Designing a minibinder against a GNAT family N-acetyltransferase

A leucine on a helix, with acidic residues close on either side, marks the binding site on this target, a GNAT family N-acetyltransferase from Lactobacillaceae. Every structure and outcome here is computed, so each ranking reflects a predicted interface and not an experiment.

Target sequence: MKIKTSNQIDSDVYADAIAIRRAVFVQEQHIDEALEIDTVTPATWHYVGYDDTGKPVATARVTPNDPTTGHIQRVATLKAARGHGYARQLLNQIAVDEAAKGYQQLVLGAQVTAQSFYAELGYQPTGAPFMEAGLRHQNMVKVLTPAN

Starting minibinder, 93 residues: RTDEELAAMSLAELEREFAAALEAFAAEGGAEQPAEVALFRRFLREFRENGGRLPQETLQRYAREQKKFPPKSPPARYVQRVFLQMLRTAYNQ

Computed backbone of the complex, before any changes:
Amino acid sequence: MKIKTSNQIDSDVYADAIAIRRAVFVQEQHIDEALEIDTVTPATWHYVGYDDTGKPVATARVTPNDPTTGHIQRVATLKAARGHGYARQLLNQIAVDEAAKGYQQLVLGAQVTAQSFYAELGYQPTGAPFMEAGLRHQNMVKVLTPAN
Amino acid sequence: RTDEELAAMSLAELEREFAAALEAFAAEGGAEQPAEVALFRRFLREFRENGGRLPQETLQRYAREQKKFPPKSPPARYVQRVFLQMLRTAYNQ
Repeated sequence: MKIKTSNQIDSDVYADAIAIRRAVFVQEQHIDEALEIDTVTPATWHYVGYDDTGKPVATARVTPNDPTTGHIQRVATLKAARGHGYARQLLNQIAVDEAAKGYQQLVLGAQVTAQSFYAELGYQPTGAPFMEAGLRHQNMVKVLTPAN
Repeated sequence: RTDEELAAMSLAELEREFAAALEAFAAEGGAEQPAEVALFRRFLREFRENGGRLPQETLQRYAREQKKFPPKSPPARYVQRVFLQMLRTAYNQ
């Protein structure tokens, strides 16, 4: 899988990220488009993974949480592309790239059903679980070190 | 305020901006849209009662309800933009 990133809303990467998010969050999960597709600034970096045919199949973005912490949001893989390890590959590359930018940690909110997936990638629970949309969620953090 | 400026505001700043924009809307043309004013006042009350945290299904319901009121004036457009940004900022927490 080839991974590309951009902080420019006129990039193909941004367009591909939005297309994946519309397919997964708006069309599949029925999230309101006006909530899902928000206003971003150049502080937000979008990542897209492309399969061997060049098709965009997975996305996530990183927004600053504080000077040393990046916030991962909008993790999505196209339904037909699930089960190929694309999200894992994408998130591993994001950790490398964001550490190179100087972030010391990454945070995200995970549904409890996905908690073991993020744990395998080095994320650990932080704070108490909470309910969102009738589902249990857990905030998780990954410390970015040279050994990661 | 621009969309980028609103996106940079905290929920507390957005709440103050929304309350002011709502009163301007209600004073200028909101009397012709009493259901829209009522929607916004209900949201603001619920937002305040819950300390600025609302379930995602509640945020989605408000987004859908607001779509029933196409903007007809500059005050209506602005209060709707601030409202949408409040929903987005809460949703992105």

That leucine is target L35, initially surrounded by binder Q60 and A63 on helix 4 and L87, R88 and Y91 on helix 5. Nearby, binder K67 forms a salt bridge with target D32. Each trial mutates the current lead, the best binder so far.

Q: Trial 1 makes L59Y, Q60H and K67M in helix 4. How does it compare with the start?

A: It ranks far lower, and the start remains the current lead. Binder L59 grazes target L35, Q60 rests on target I31 and L35 and hydrogen-bonds to the D32 backbone, and K67 supplies the salt bridge. The variant cannot be placed reliably, so no new contacts explain the drop.

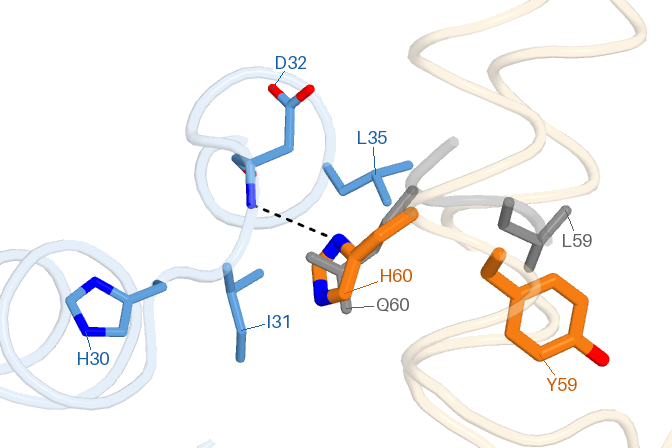
Q60H and L59Y near target I31, D32 and L35, with old side chains gray, new ones orange and target residues blue. These views use one predicted model apiece and draw its polar contacts as dashes; only those that persist from model to model count as bonds in the text.

Q: Trial 2 pairs A63T in helix 4 with R88I in helix 5. What happens?

A: The pair ranks lower and is dropped. Isoleucine still touches target L35 and D38, but cannot make arginine's hydrogen bonds to the backbone of target A34 and I37. Binder position 63 shifts from target L35 to D32, and binder L87 also leaves L35. Either the lost bonds or the thinner packing could be responsible.

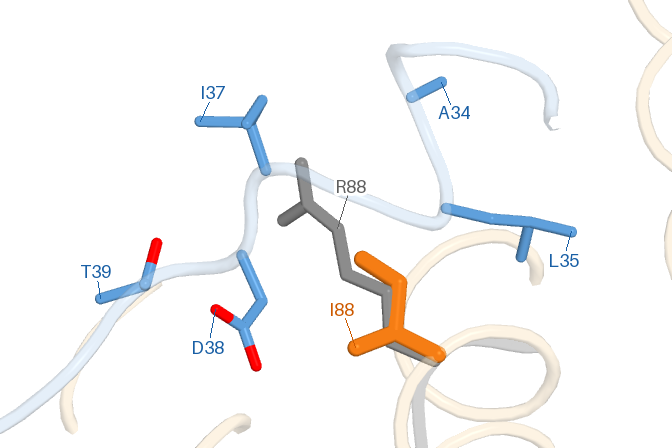
R88I beside target A34, L35, I37 and D38.

Q: How do R88Q and Y91F, both in helix 5, fare in trial 3?

A: They rank higher and enter the current lead. Binder Q88 hydrogen-bonds to the target backbone at A34 and T39, where arginine reached A34 and I37. Binder F91 keeps tyrosine's contacts with target I31 and L35. An amide plausibly suits exposed backbone, and a ring without a hydroxyl suits nonpolar neighbors, but neither mutation is tested alone.

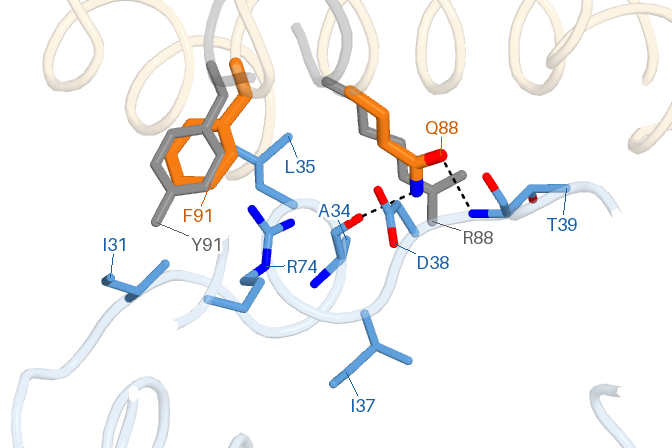
R88Q and Y91F with target I31, A34, L35, I37 and T39.

Q: Trial 4 combines E32D in a binder loop, Q56R in helix 4 and F91Y in helix 5. Where does it rank?

A: About level, so the current lead stays. Binder position 32 has no lasting contact either way. R56 keeps glutamine's packing and backbone hydrogen bond with target E132, but brings its positive charge near target R74. Binder Y91 holds target L35 and loses I31. These effects may be small or may cancel.

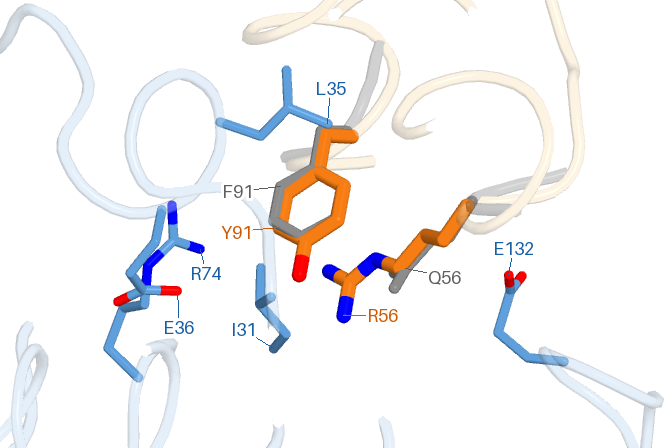
F91Y and Q56R with target I31, L35, R74 and E132.

Q: What comes of trial 5, with E4L in helix 1 and Q56R and E57S in helix 4?

A: This design ranks higher, and all three mutations carry forward. Binder L4, like the glutamate before it, only brushes target T39, V40 and T41. R56 again holds target E132 while lying near R74, and binder position 57 has no steady partner before or after. The contacts do not explain the gain, though a less negative binder may suit this acidic site.

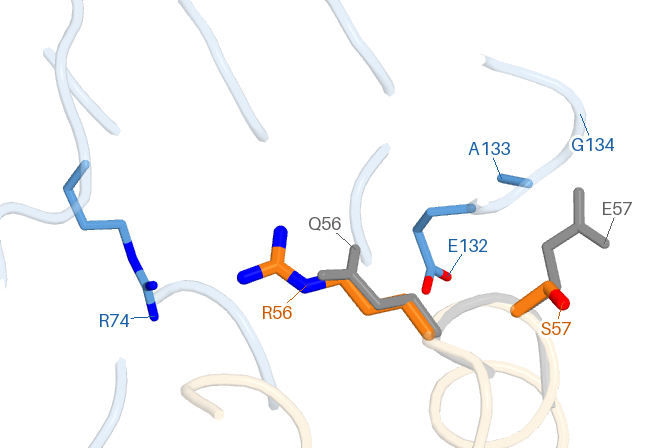
Q56R and E57S near target R74, E132 and A133.

Q: Trial 6 changes helix 1 with D3E and L4A. What is the result?

A: It ranks lower and is set aside. Binder position 3 skims target T39 with either acid. Shortening L4 to alanine removes light contacts with target T39 and V40, leaving only T41. Even this glancing coverage may be useful, although D3E could share the blame.

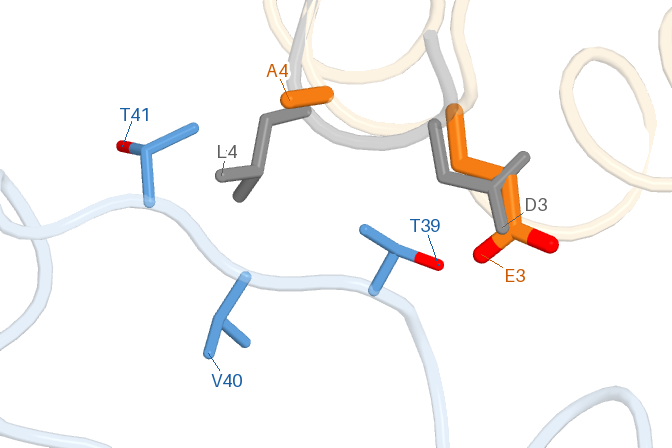
L4A and D3E beside target T39, V40 and T41.

Q: In trial 7, helix 4 takes Q60H and A63N. Does the ranking move?

A: Hardly, and neither is kept. Binder H60 stays against target I31 and L35, and both new residues hydrogen-bond to target D32. Meanwhile binder K67 loses its salt bridge, and positions 63 and 88 come off target L35. The new bonds may roughly repay those losses.

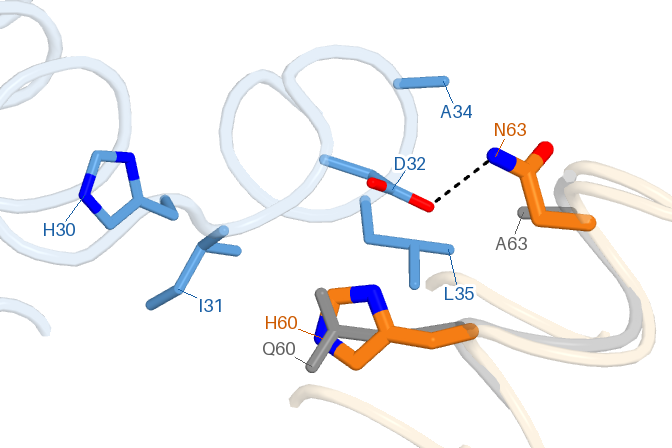
Q60H and A63N around target I31, D32 and L35.

Q: Trial 8 makes P55Y in a binder loop and R56K next to it in helix 4. How does it do?

A: It roughly ties with the current lead, which stays. Tyrosine lies against target E132, which proline only grazed. Lysine preserves arginine's contacts with E132 without the close approach to target R74. Both look like local improvements, yet together they bring no clear benefit.

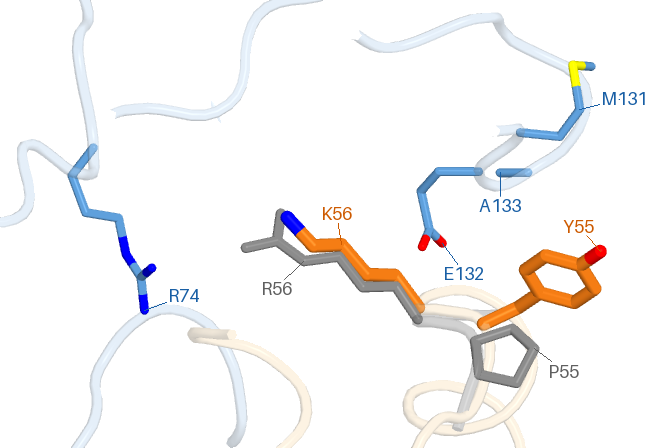
R56K and P55Y near target R74 and E132.

Q: Trial 9 places L84I, L87M and A90M in helix 5. What follows?

A: The trio ranks higher and joins the current lead. Binder I84 touches target A34 more lightly than leucine did, M87 stays on target L35, and position 90 still lacks a steady contact. Elsewhere, binder L59 settles onto target L35 and A63 reaches target D32, while Q88 gives up L35 and gains a hydrogen bond to the target I37 backbone. Flexible methionine may let the helices seat better, but no single mutation can be credited.

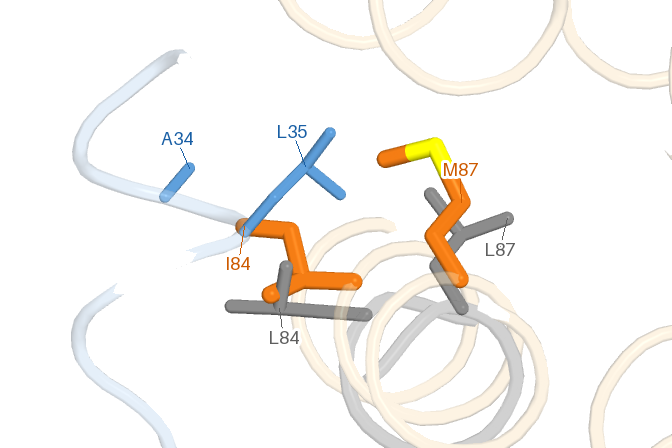
L87M and L84I beside target A34 and L35.

Q: What do L4A and A7S in helix 1, with K67L in helix 4, do in trial 10?

A: They rank far lower and are discarded. Uncharged L67 loses lysine's salt bridge to target D32 and finds no other partner. Binder S7 keeps alanine's contact with target T39, but A4 no longer reaches target V40 or T41, and Q88 loses its bond to the T39 backbone. The missing charge pair is a likely contributor, alongside the looser edge.

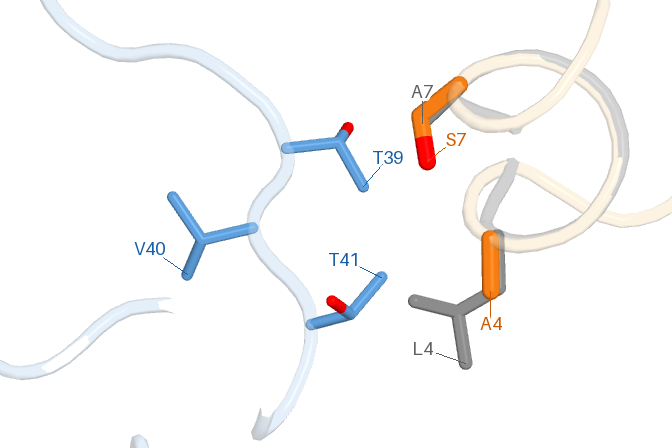
A7S and L4A with target T39, V40 and T41.

Q: Trial 11 brings A7E to helix 1 and I84F and M87Q to helix 5. How does it rank?

A: Far lower, leaving the current lead in place. Binder A7 sits against target T39, I84 brushes target A34, and M87 covers target L35. With no trustworthy pose for the variant, the cause is open. Added charge, added bulk and a polar group beside the leucine are all candidates.

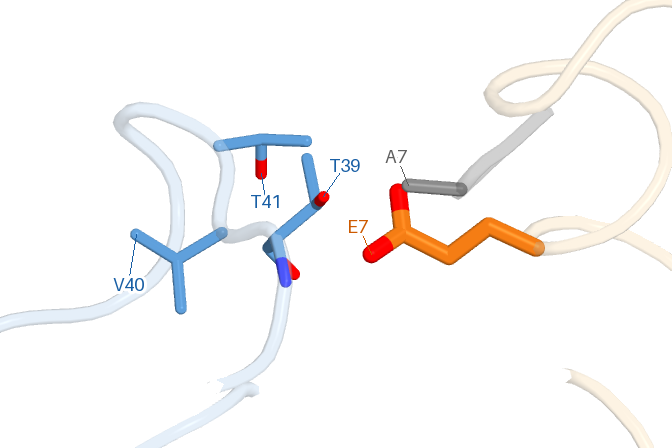
A7E near target T39, V40 and T41.

Q: Trial 12 alters helix 4 with R56Y, Q60L and A63N. What is the outcome?

A: The variant ranks far lower and is not kept. Binder Y56 leaves target E132 for I31, L35, A133 and the D32 backbone, largely taking over the role of Q60. L60 touches only target D32, and N63 trades its packing for a hydrogen bond to that residue. Binder L59 and M87 lose target L35, and the K67 salt bridge breaks. Since A63N also appears in the neutral trial 7, the wider rearrangement seems the likelier cause.

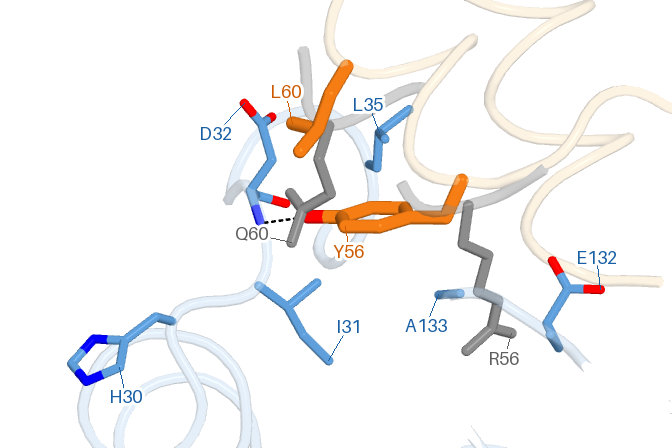
R56Y and Q60L with target I31, D32, L35, E132 and A133.

Q: Where does trial 13 land, with A31G in a binder loop, Q60N in helix 4 and F91Y in helix 5?

A: It ranks lower, so the current lead holds. Binder position 31 makes no steady contact in either form. The shorter N60 bonds to the backbone of target H30 and D32 and keeps L35, but loses I31. Binder Y91 adds target R74 to its contacts, while Q88 loses its bond to target T39. The additions apparently fail to cover the losses.

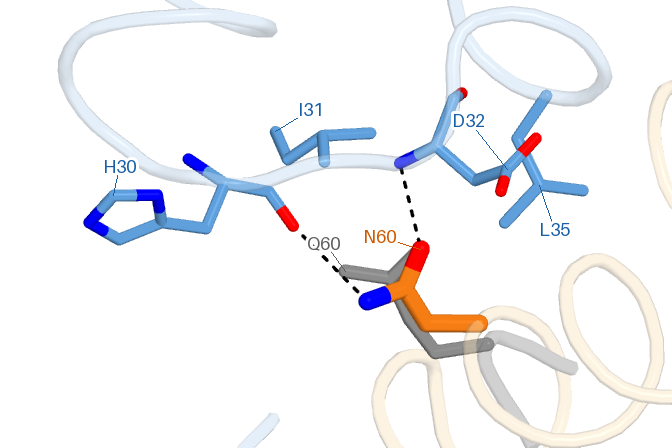
Q60N beside target H30, I31, D32 and L35.

Q: Trial 14 couples L59I in helix 4 with M87F in helix 5. How do they compare?

A: Together they rank far lower, and both are dropped. Each position still touches target L35, but binder A63 loses that residue and Q60 loses target I31. Both swaps are nonpolar, which suggests that shape matters: a branch nearer the backbone or a rigid ring may displace neighbors.

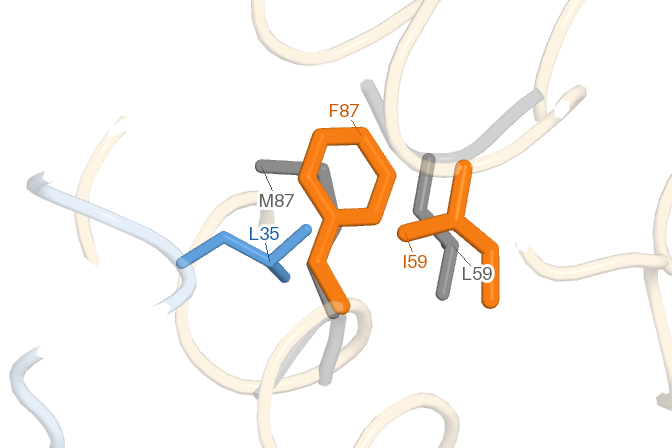
L59I and M87F around target L35.

Q: Trial 15 introduces L59M and K67M in helix 4 and F91H in helix 5. What happens?

A: The design ranks far lower, and nothing carries forward. Binder M59 stays on target L35. M67 loses the salt bridge to target D32, though binder R64 takes it up. H91 keeps target L35 but exchanges I31 for a hydrogen bond to E36. Binder Q60 loses target I31 and its D32 backbone bond, while R56 shifts its packing from target E132 to I31. A substitute salt bridge seems insufficient amid so much disruption.

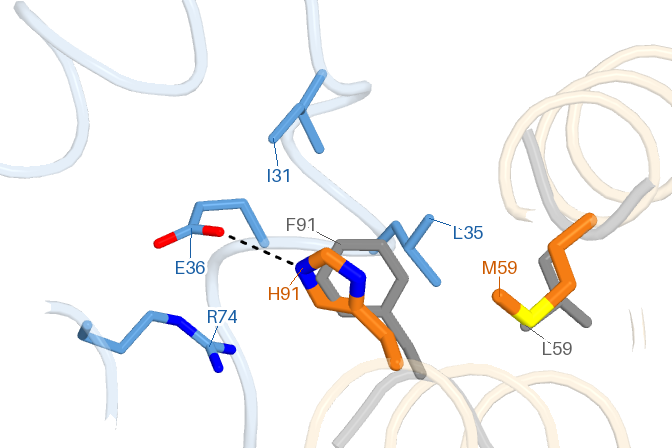
F91H and L59M with target I31, L35 and E36.

Q: Trial 16 makes R64Q in helix 4 and Q85M and Q88F in helix 5. How does it fare?

A: It ranks far lower, and the current lead stands. Binder R64 and Q85 only skim target D32 and T39, respectively, whereas Q88 hydrogen-bonds to the target backbone at A34, I37 and T39. A phenylalanine side chain cannot do that, making Q88F the main suspect, but the variant has no reliable pose to confirm it.

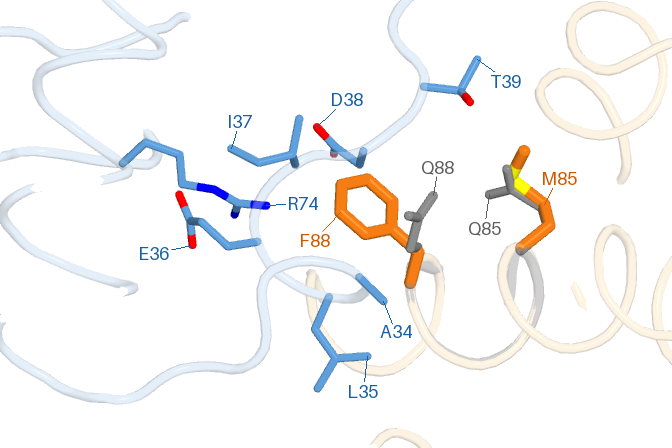
Q88F and Q85M, with the variant laid onto the earlier design's pose, near target A34, I37, D38 and T39.

The best design overall comes from trial 9 and ranks far higher than the start, with a confidently predicted interface. It carries E4L, Q56R, E57S, L84I, L87M, R88Q, A90M and Y91F.

Final sequence: RTDLELAAMSLAELEREFAAALEAFAAEGGAEQPAEVALFRRFLREFRENGGRLPRSTLQRYAREQKKFPPKSPPARYVQRVFIQMMQTMFNQ

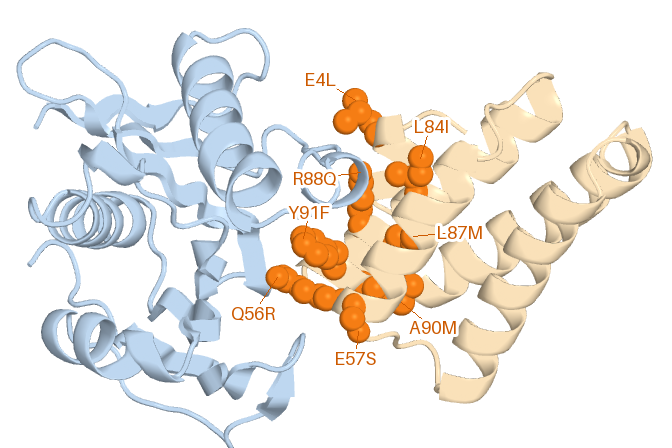
The whole final complex, with the target pale blue, the binder pale orange and side chains that differ from the start as orange spheres.

The predictions favor a closely fitted, mostly nonpolar cradle for target L35, built from binder L59, a small A63, a flexible M87 and an aromatic F91, which also covers target I31. Around it they favor polar groups with enough reach. Binder Q60 lies across target I31 and L35 and bonds to the D32 backbone, Q88 bonds to the target backbone at A34, I37 and T39, and a positive K67 pairs with target D32. Binder N92 bonds to target D38, Q73 and R74, though no trial varies it. At the edges, the favored design has A7 and L4 by target T39 and R56 on target E132, and carries fewer acidic residues than the start.

Because mutations come in groups, the cautions are inferences. The predictions disfavor nonpolar residues at binder positions 67 and 88, alanine at 4, and combinations that put new rings at 59 or 87 or polar groups such as Q87 and H91 into the cradle. They favor preserving the packing around target I31 and L35 over gaining a hydrogen bond at its expense.